Biochemist: The target is a thermonuclease family protein from Bradyrhizobium.

Target sequence: MTRLSTAFILGILLSEPLAAAENIVGRASVVDGDTVEVHGTRIRLWGIDAPESDQLCRGGDSELYRCGQKAATALAGILYAIPRPLTCIPRDQDKYGRVVAECKLGDPGPDIAHWMVSHGYALDWPQYSSGRYAQAQRRAENASVGMWAGSFVEPRRYRSCVKAGGRPSQCSDLQPSGSRGRTGRVNSWLREGNQSGEIK

Starting nanobody, numbered sequentially along its chain: EVQLVESGGGLVQAGGSLRLFCAASGFTVSDYMMAWLRQAPGKRREWVALILNNGRAYYAKSVKDRFTISRDNAKNTVSLQMNSLKPEDTAIYFCAKSDGGDILKSGSWGQGTQVTVSS

Co-folded model of the target and the binder:
Amino acid sequence: MTRLSTAFILGILLSEPLAAAENIVGRASVVDGDTVEVHGTRIRLWGIDAPESDQLCRGGDSELYRCGQKAATALAGILYAIPRPLTCIPRDQDKYGRVVAECKLGDPGPDIAHWMVSHGYALDWPQYSSGRYAQAQRRAENASVGMWAGSFVEPRRYRSCVKAGGRPSQCSDLQPSGSRGRTGRVNSWLREGNQSGEIK
Amino acid sequence: EVQLVESGGGLVQAGGSLRLFCAASGFTVSDYMMAWLRQAPGKRREWVALILNNGRAYYAKSVKDRFTISRDNAKNTVSLQMNSLKPEDTAIYFCAKSDGGDILKSGSWGQGTQVTVSS
Repeated sequence: MTRLSTAFILGILLSEPLAAAENIVGRASVVDGDTVEVHGTRIRLWGIDAPESDQLCRGGDSELYRCGQKAATALAGILYAIPRPLTCIPRDQDKYGRVVAECKLGDPGPDIAHWMVSHGYALDWPQYSSGRYAQAQRRAENASVGMWAGSFVEPRRYRSCVKAGGRPSQCSDLQPSGSRGRTGRVNSWLREGNQSGEIK
Repeated sequence: EVQLVESGGGLVQAGGSLRLFCAASGFTVSDYMMAWLRQAPGKRREWVALILNNGRAYYAKSVKDRFTISRDNAKNTVSLQMNSLKPEDTAIYFCAKSDGGDILKSGSWGQGTQVTVSS
């Protein structure tokens, strides 16, 4: 009596045709420091900007390190440490087809963009965040954590340099400009002369 | 050059239905994420439905299973079917085009259409 399949079809029938149609929920894999993937959907974390995958920064010892890779590794670390589904609320879609979204580990749970900024792995992007992460960024800067332990080129400036044909090493070491550049410690003459003597 | 004109709003009793329409000009709707936003009196603007350039749709929890976003690429229009309407759905509804950042802040949207749901 395979006619029970009719009742089964009603049970499978798209009784919730838009059930997948609210937040994006699932386990995430990391693409880079501000991009994850959930069920084949690339998600750009809303309101922050992390160093690019091949971007370098300078540590407190003025030595180059792979800060883009370190940001991605840190993001993977928090996703592993809190093994709950990521819950993402879409905000936009960019020209690369990525969904721009605000994401939490669980519901409720920590905002992973906030965590990234608080630990110095990403910057607040006030044009889109309206300063949502500005306090977290100030705390990270004041505590000299992550990128704030040394100096870095803002990811936007890095991207512009690479787009103009610069190599990653060149574009990671641009001179900061006033309000447009961001570095860890802003007093450059003290940094140049005193890095070996700084607090450890 | 980008223009978005919403229509189909009005007064409806709770439990009723409305269909909103958005006529777009100056761009192709299927090239962008399109959205329906709403703003109730004294409230912040919020999105209620999004449709990605590939046609996949997302909804706010408050409207899930009641609202359906769709588009007609031949007419260059986006629509919102609203069922089982509640008084809390009362708002001005806006059709919005993405700019790749935050649809609520830097997108383009029209003048809106009023939806009023009576109890």

Every structure and binding outcome here comes from prediction, with nothing measured. What does M33I+S106L do to the nanobody?

Structural biologist: It is expected to hurt badly. Binder M33 lies against target D92 and Q93, while binder S106 only grazes target Y128. The candidate has no reliable pose, so neither swap can be singled out. The starting design remains the reference.

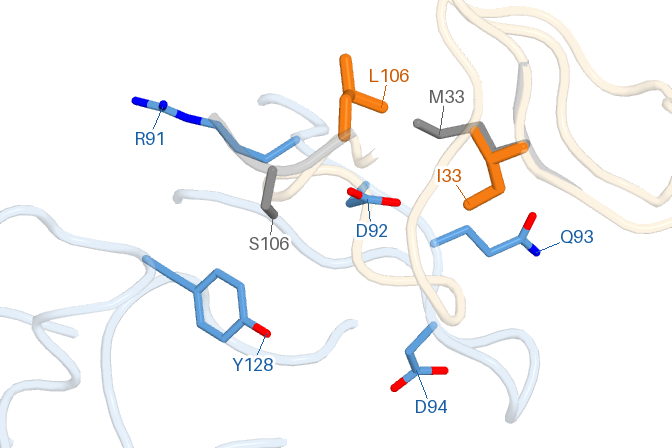
M33I+S106L overlaid on the earlier pose near target D92, Q93 and Y128, with old side chains gray, new ones orange and target residues blue. These views use one predicted model apiece and draw its polar contacts as dashes; the text follows the consensus of the predictions, so the two can differ.

Biochemist: What about Y58F+G101K?

Structural biologist: That is expected to help, and it becomes the reference. Without its hydroxyl, binder ring 58 keeps target I24 and P90 and adds A21. Binder K101 retains the backbone hydrogen bond to target D92, and its long side chain reaches target Y128. The pose shifts, and binder K64 gains a salt bridge with target E22. Added nonpolar contact from either swap may contribute.

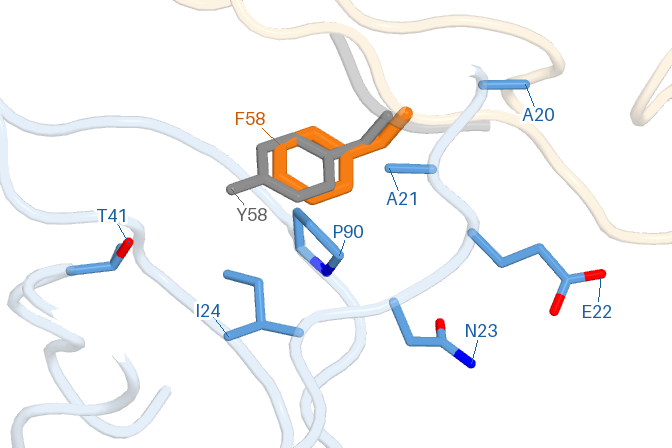
Y58F beside target A21, I24 and P90.

Biochemist: And M33Q+D99K?

Structural biologist: This pair is expected to hurt severely. Binder D99 sits near the similarly charged target D92, so lysine might seem attractive. But the methionine against target D92 and Q93 also becomes polar, and no dependable complex emerges to separate the effects.

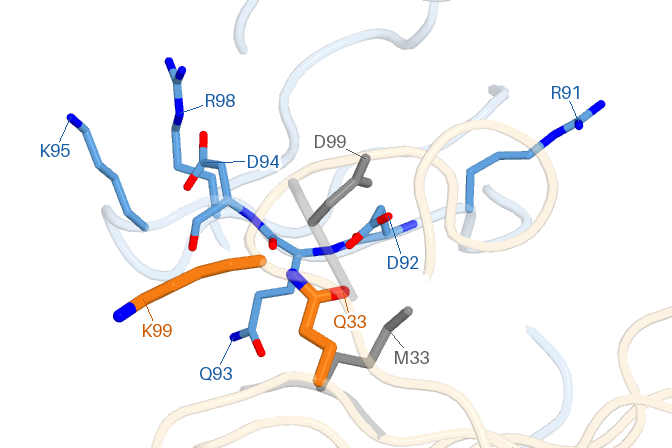
M33Q+D99K overlaid on the earlier pose near target D92 and Q93.

Biochemist: How does M33Y+I103Q fare?

Structural biologist: It is expected to hurt greatly, leaving the docking uncertain. Binder I103 uses its backbone to bond with target R91 and D92, which glutamine could do in principle. A bulky ring at binder 33 might crowd target D92 and Q93, though that is conjecture.

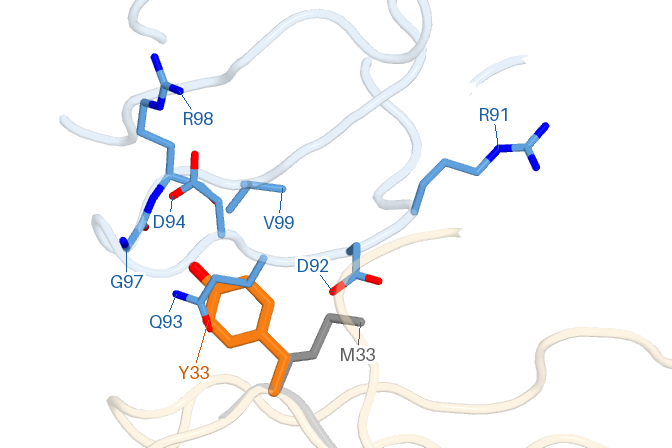
M33Y overlaid on the earlier pose near target D92 and Q93.

Biochemist: What happens with Y32T+F58T?

Structural biologist: Together they are expected to hurt substantially. Binder 32 loses its faint touch on target Q93. Binder T58 keeps target P90 and meets E22, but gives up A21 and I24. Threonine probably covers this nonpolar patch poorly, and a new hydrogen bond from binder S98 to target D92 does not compensate.

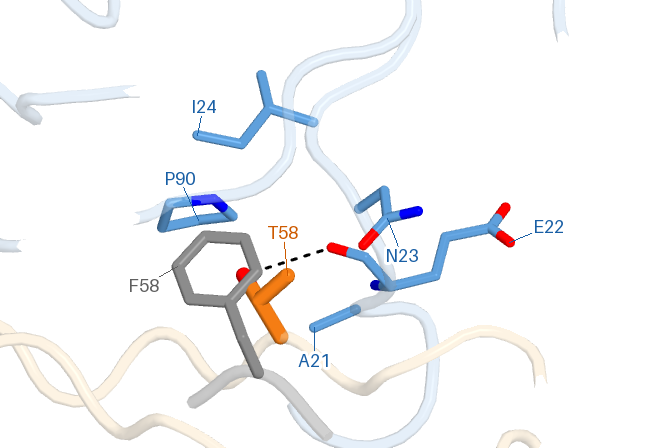
F58T beside target A21, E22, I24 and P90.

Biochemist: And Y59A+I103P?

Structural biologist: That is expected to hurt a great deal, and the binder cannot be placed reliably. In the reference, binder Y59 and I103 pair backbone to backbone with target A21 and R91, respectively. Proline lacks an amide hydrogen and restricts the chain, so it may disrupt the latter pairing.

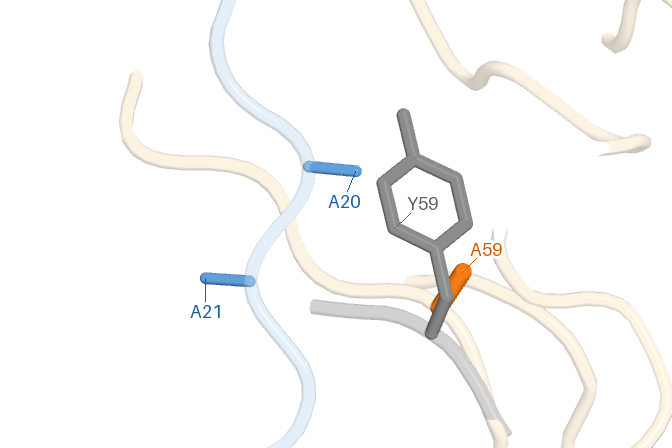
Y59A overlaid on the earlier pose near target A20 and A21.

Biochemist: What of R56S+S98N?

Structural biologist: This candidate is expected to hurt sharply. Binder R56 hydrogen bonds to target T41, and binder S98 brushes target D92 and Q93. Serine may be too short at 56, or asparagine too large at 98, but the new pose is too doubtful to tell.

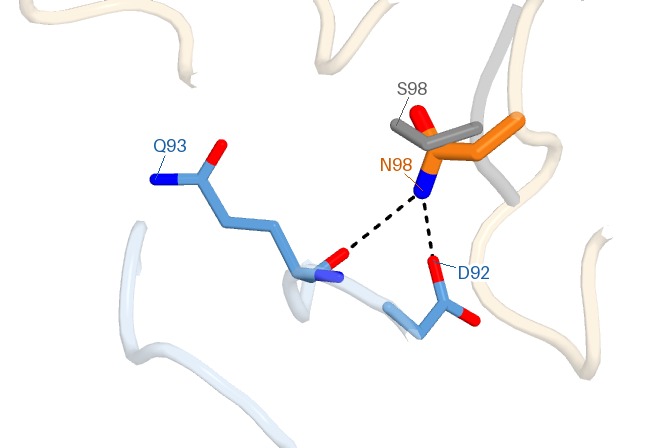
S98N beside target D92 and Q93.

Biochemist: How about Y59I+G100I?

Structural biologist: Those swaps are expected to hurt heavily, with no trustworthy pose. Binder Y59 contacts target A20 and A21, while binder G100 bonds through its backbone to target D92. Glycine may permit a turn in the CDR3 loop that isoleucine resists.

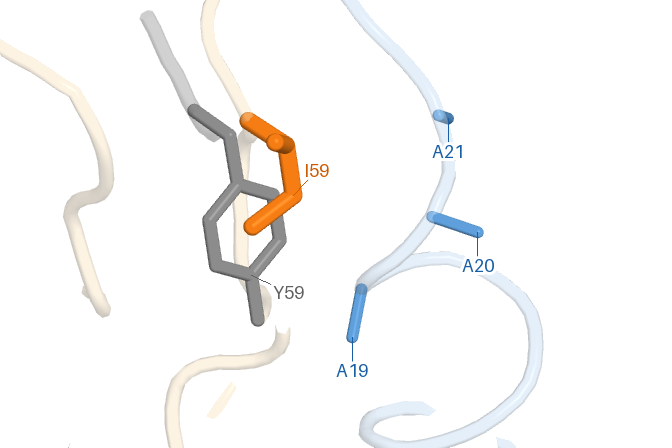
Y59I beside target A20 and A21.

Biochemist: And Y32P+Y59T?

Structural biologist: It is expected to make little difference, so the reference stays. Binder P32 grazes target Q93 as tyrosine does, and binder T59 preserves both the packing against target A20 and the backbone bond with A21. Neither ring appears essential.

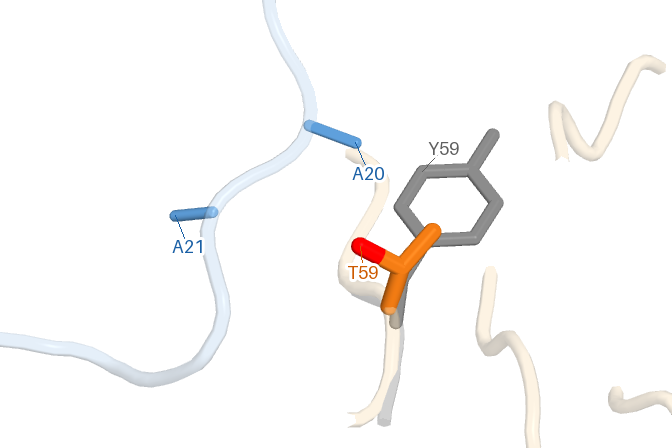
Y59T beside target A20 and A21.

Biochemist: What does D99Y+G100Y give?

Structural biologist: It is expected to hurt badly. The like-charge pairing of binder D99 with target D92 disappears, but both tyrosines make only glancing contacts. The pose moves, binder positions 100, 102 and 103 lose their backbone bonds to target D92, and binder W47 loses its bond to target P90. The rings probably distort the loop around that aspartate.

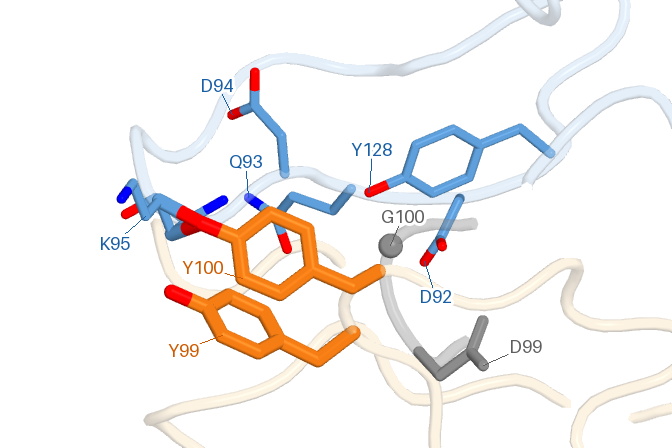
D99Y+G100Y beside target D92, K95 and Y128.

Biochemist: What about D99N+I103V?

Structural biologist: This pair is expected to help and is carried into the reference. Neutral binder N99 removes a negative charge beside target D92 and gains a backbone hydrogen bond to it. Binder V103 keeps the backbone bonds to target R91 and D92. Relief of repulsion is a plausible reason, although neither swap appears alone.

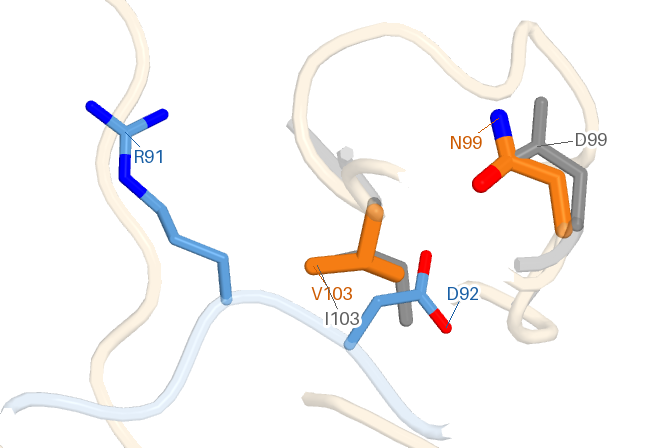
D99N+I103V beside target R91 and D92.

Biochemist: And G100L+D102N?

Structural biologist: They are expected to hurt severely, and no convincing pose remains. Both original binder residues bond to target D92 through their backbones, and binder D102 also hydrogen bonds to target W46 and forms a salt bridge with R91. Losing either glycine's flexibility or aspartate's charge could matter.

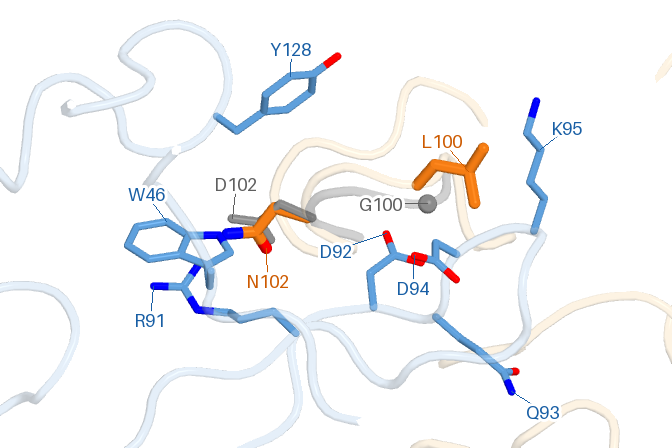
G100L+D102N overlaid on the earlier pose near target W46, R91 and D92.

Biochemist: How does Y59F+S98D do?

Structural biologist: It is expected to hurt greatly. In this reference, binder Y59 rests on target A20, and binder S98 lightly touches target D92 and Q93. The candidate's placement is unreliable, but I suspect repulsion from bringing an acid back beside target D92.

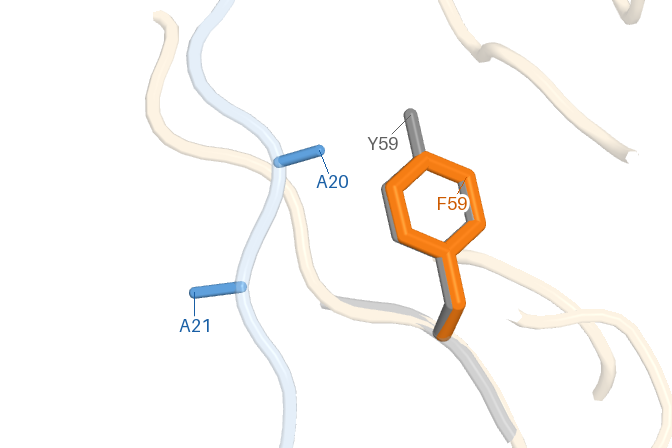
Y59F overlaid on the earlier pose near target A20 and A21.

Biochemist: What happens with F58Y+S98T?

Structural biologist: Even these small swaps are expected to hurt a lot. One restores the hydroxyl on the ring against target I24 and P90, and the other adds a methyl near target D92 and Q93. The starting design docks with tyrosine, so crowding at binder 98 is plausible, but there is no dependable pose to confirm it.

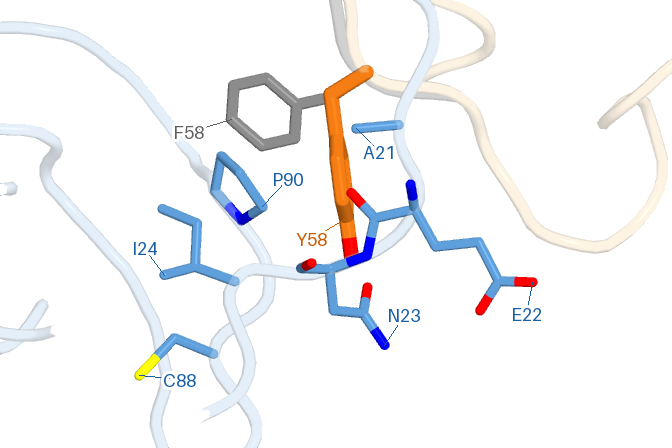
F58Y overlaid on the earlier pose near target I24 and P90.

Biochemist: And N53T+L104R?

Structural biologist: That combination is expected to help, making it the reference. Binder T53 maintains the hydrogen bonds to target Q93. Where binder L104 hardly reaches target R91, arginine lies against it and forms a salt bridge with target E102, despite the positive target R91 and R132 nearby.

Elsewhere, binder S98 gains hydrogen bonds to target D92 and the Q93 backbone, and binder K64 meets target A20. Binder W47 loses its bond to target P90, and binder D102 its salt bridge with target R91. The gains seem to outweigh the losses, though neither swap can take sole credit.

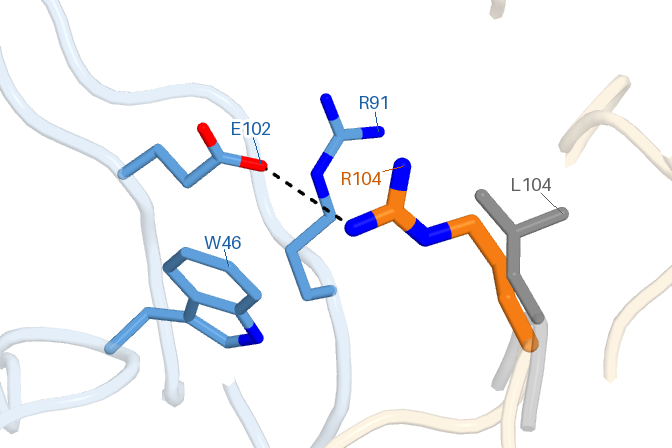
L104R beside target W46, R91 and E102.

Biochemist: What of T53Y+F58V?

Structural biologist: It is expected to hurt substantially, leaving the docking unresolved. Tyrosine may be too bulky where binder T53 bonds to target Q93. Valine probably cannot cover target A21, N23, I24 and P90 as binder F58 does, echoing the threonine swap there.

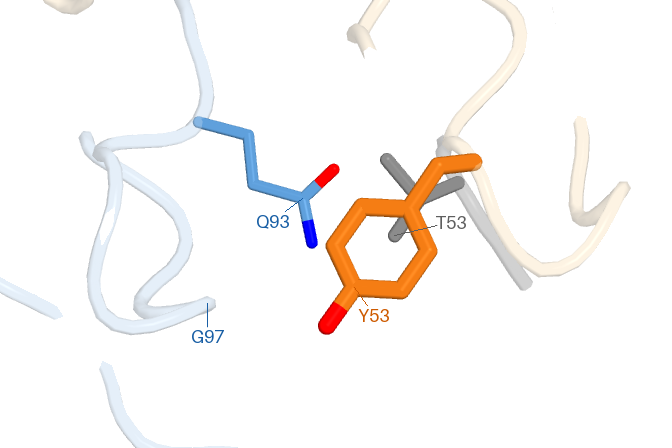
T53Y overlaid on the earlier pose near target Q93 and G97.

Biochemist: And L50R+S98M?

Structural biologist: These swaps are expected to hurt badly. Binder L50 offers target P90 a nonpolar surface, which arginine replaces with a long, charged side chain. Methionine lacks the hydroxyl of binder S98, which bonds to target D92 and Q93. Either could be responsible, as no reliable pose emerges.

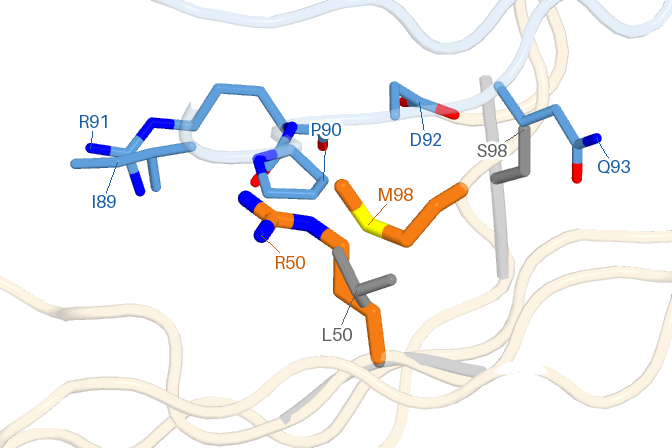
L50R+S98M overlaid on the earlier pose near target P90, D92 and Q93.

Biochemist: Which design comes out best overall?

Structural biologist: The one carrying N53T+Y58F+D99N+G101K+I103V+L104R. It is predicted to be far better than the start, with a confidently modelled interface.

Final sequence: EVQLVESGGGLVQAGGSLRLFCAASGFTVSDYMMAWLRQAPGKRREWVALILTNGRAFYAKSVKDRFTISRDNAKNTVSLQMNSLKPEDTAIYFCAKSNGKDVRKSGSWGQGTQVTVSS

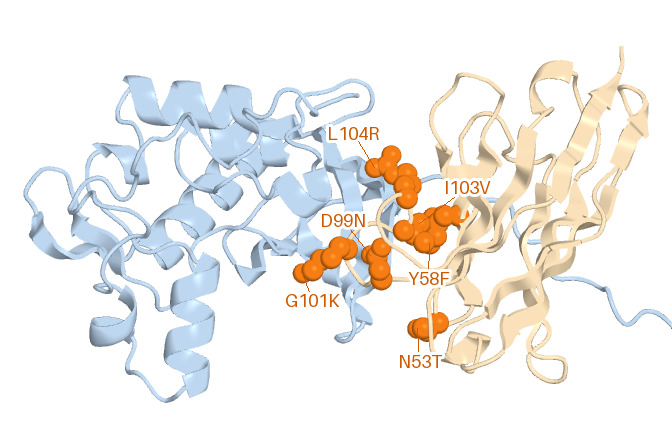
The whole final complex, with the target pale blue, the binder pale orange and side chains that differ from the start as orange spheres.

Biochemist: So what does this target want from a binder?

Structural biologist: The predictions favor a close fit around the target strand from P90 to Q93. Binder residues 99 to 103 hold target D92 through backbone hydrogen bonds, and the preferred loop has a small serine at 98, neutral asparagine at 99, glycine at 100 and valine at 103. Around that core, binder K101 reaches target Y128, binder D102 bonds to target W46, and binder R104 pairs with target E102.

Against target P90 and its surroundings, they favor nonpolar binder residues, leucine at 50 and phenylalanine at 58. Beside target Q93, they favor flexible methionine at binder 33 and a small polar residue at 53. Binder 32 and 59 seem able to do without rings.

They disfavor acids beside target D92, larger side chains at binder 98 or 100, proline at 103, small residues at 58 and arginine at 50. Since every candidate combines swaps, these preferences for individual positions remain inferences.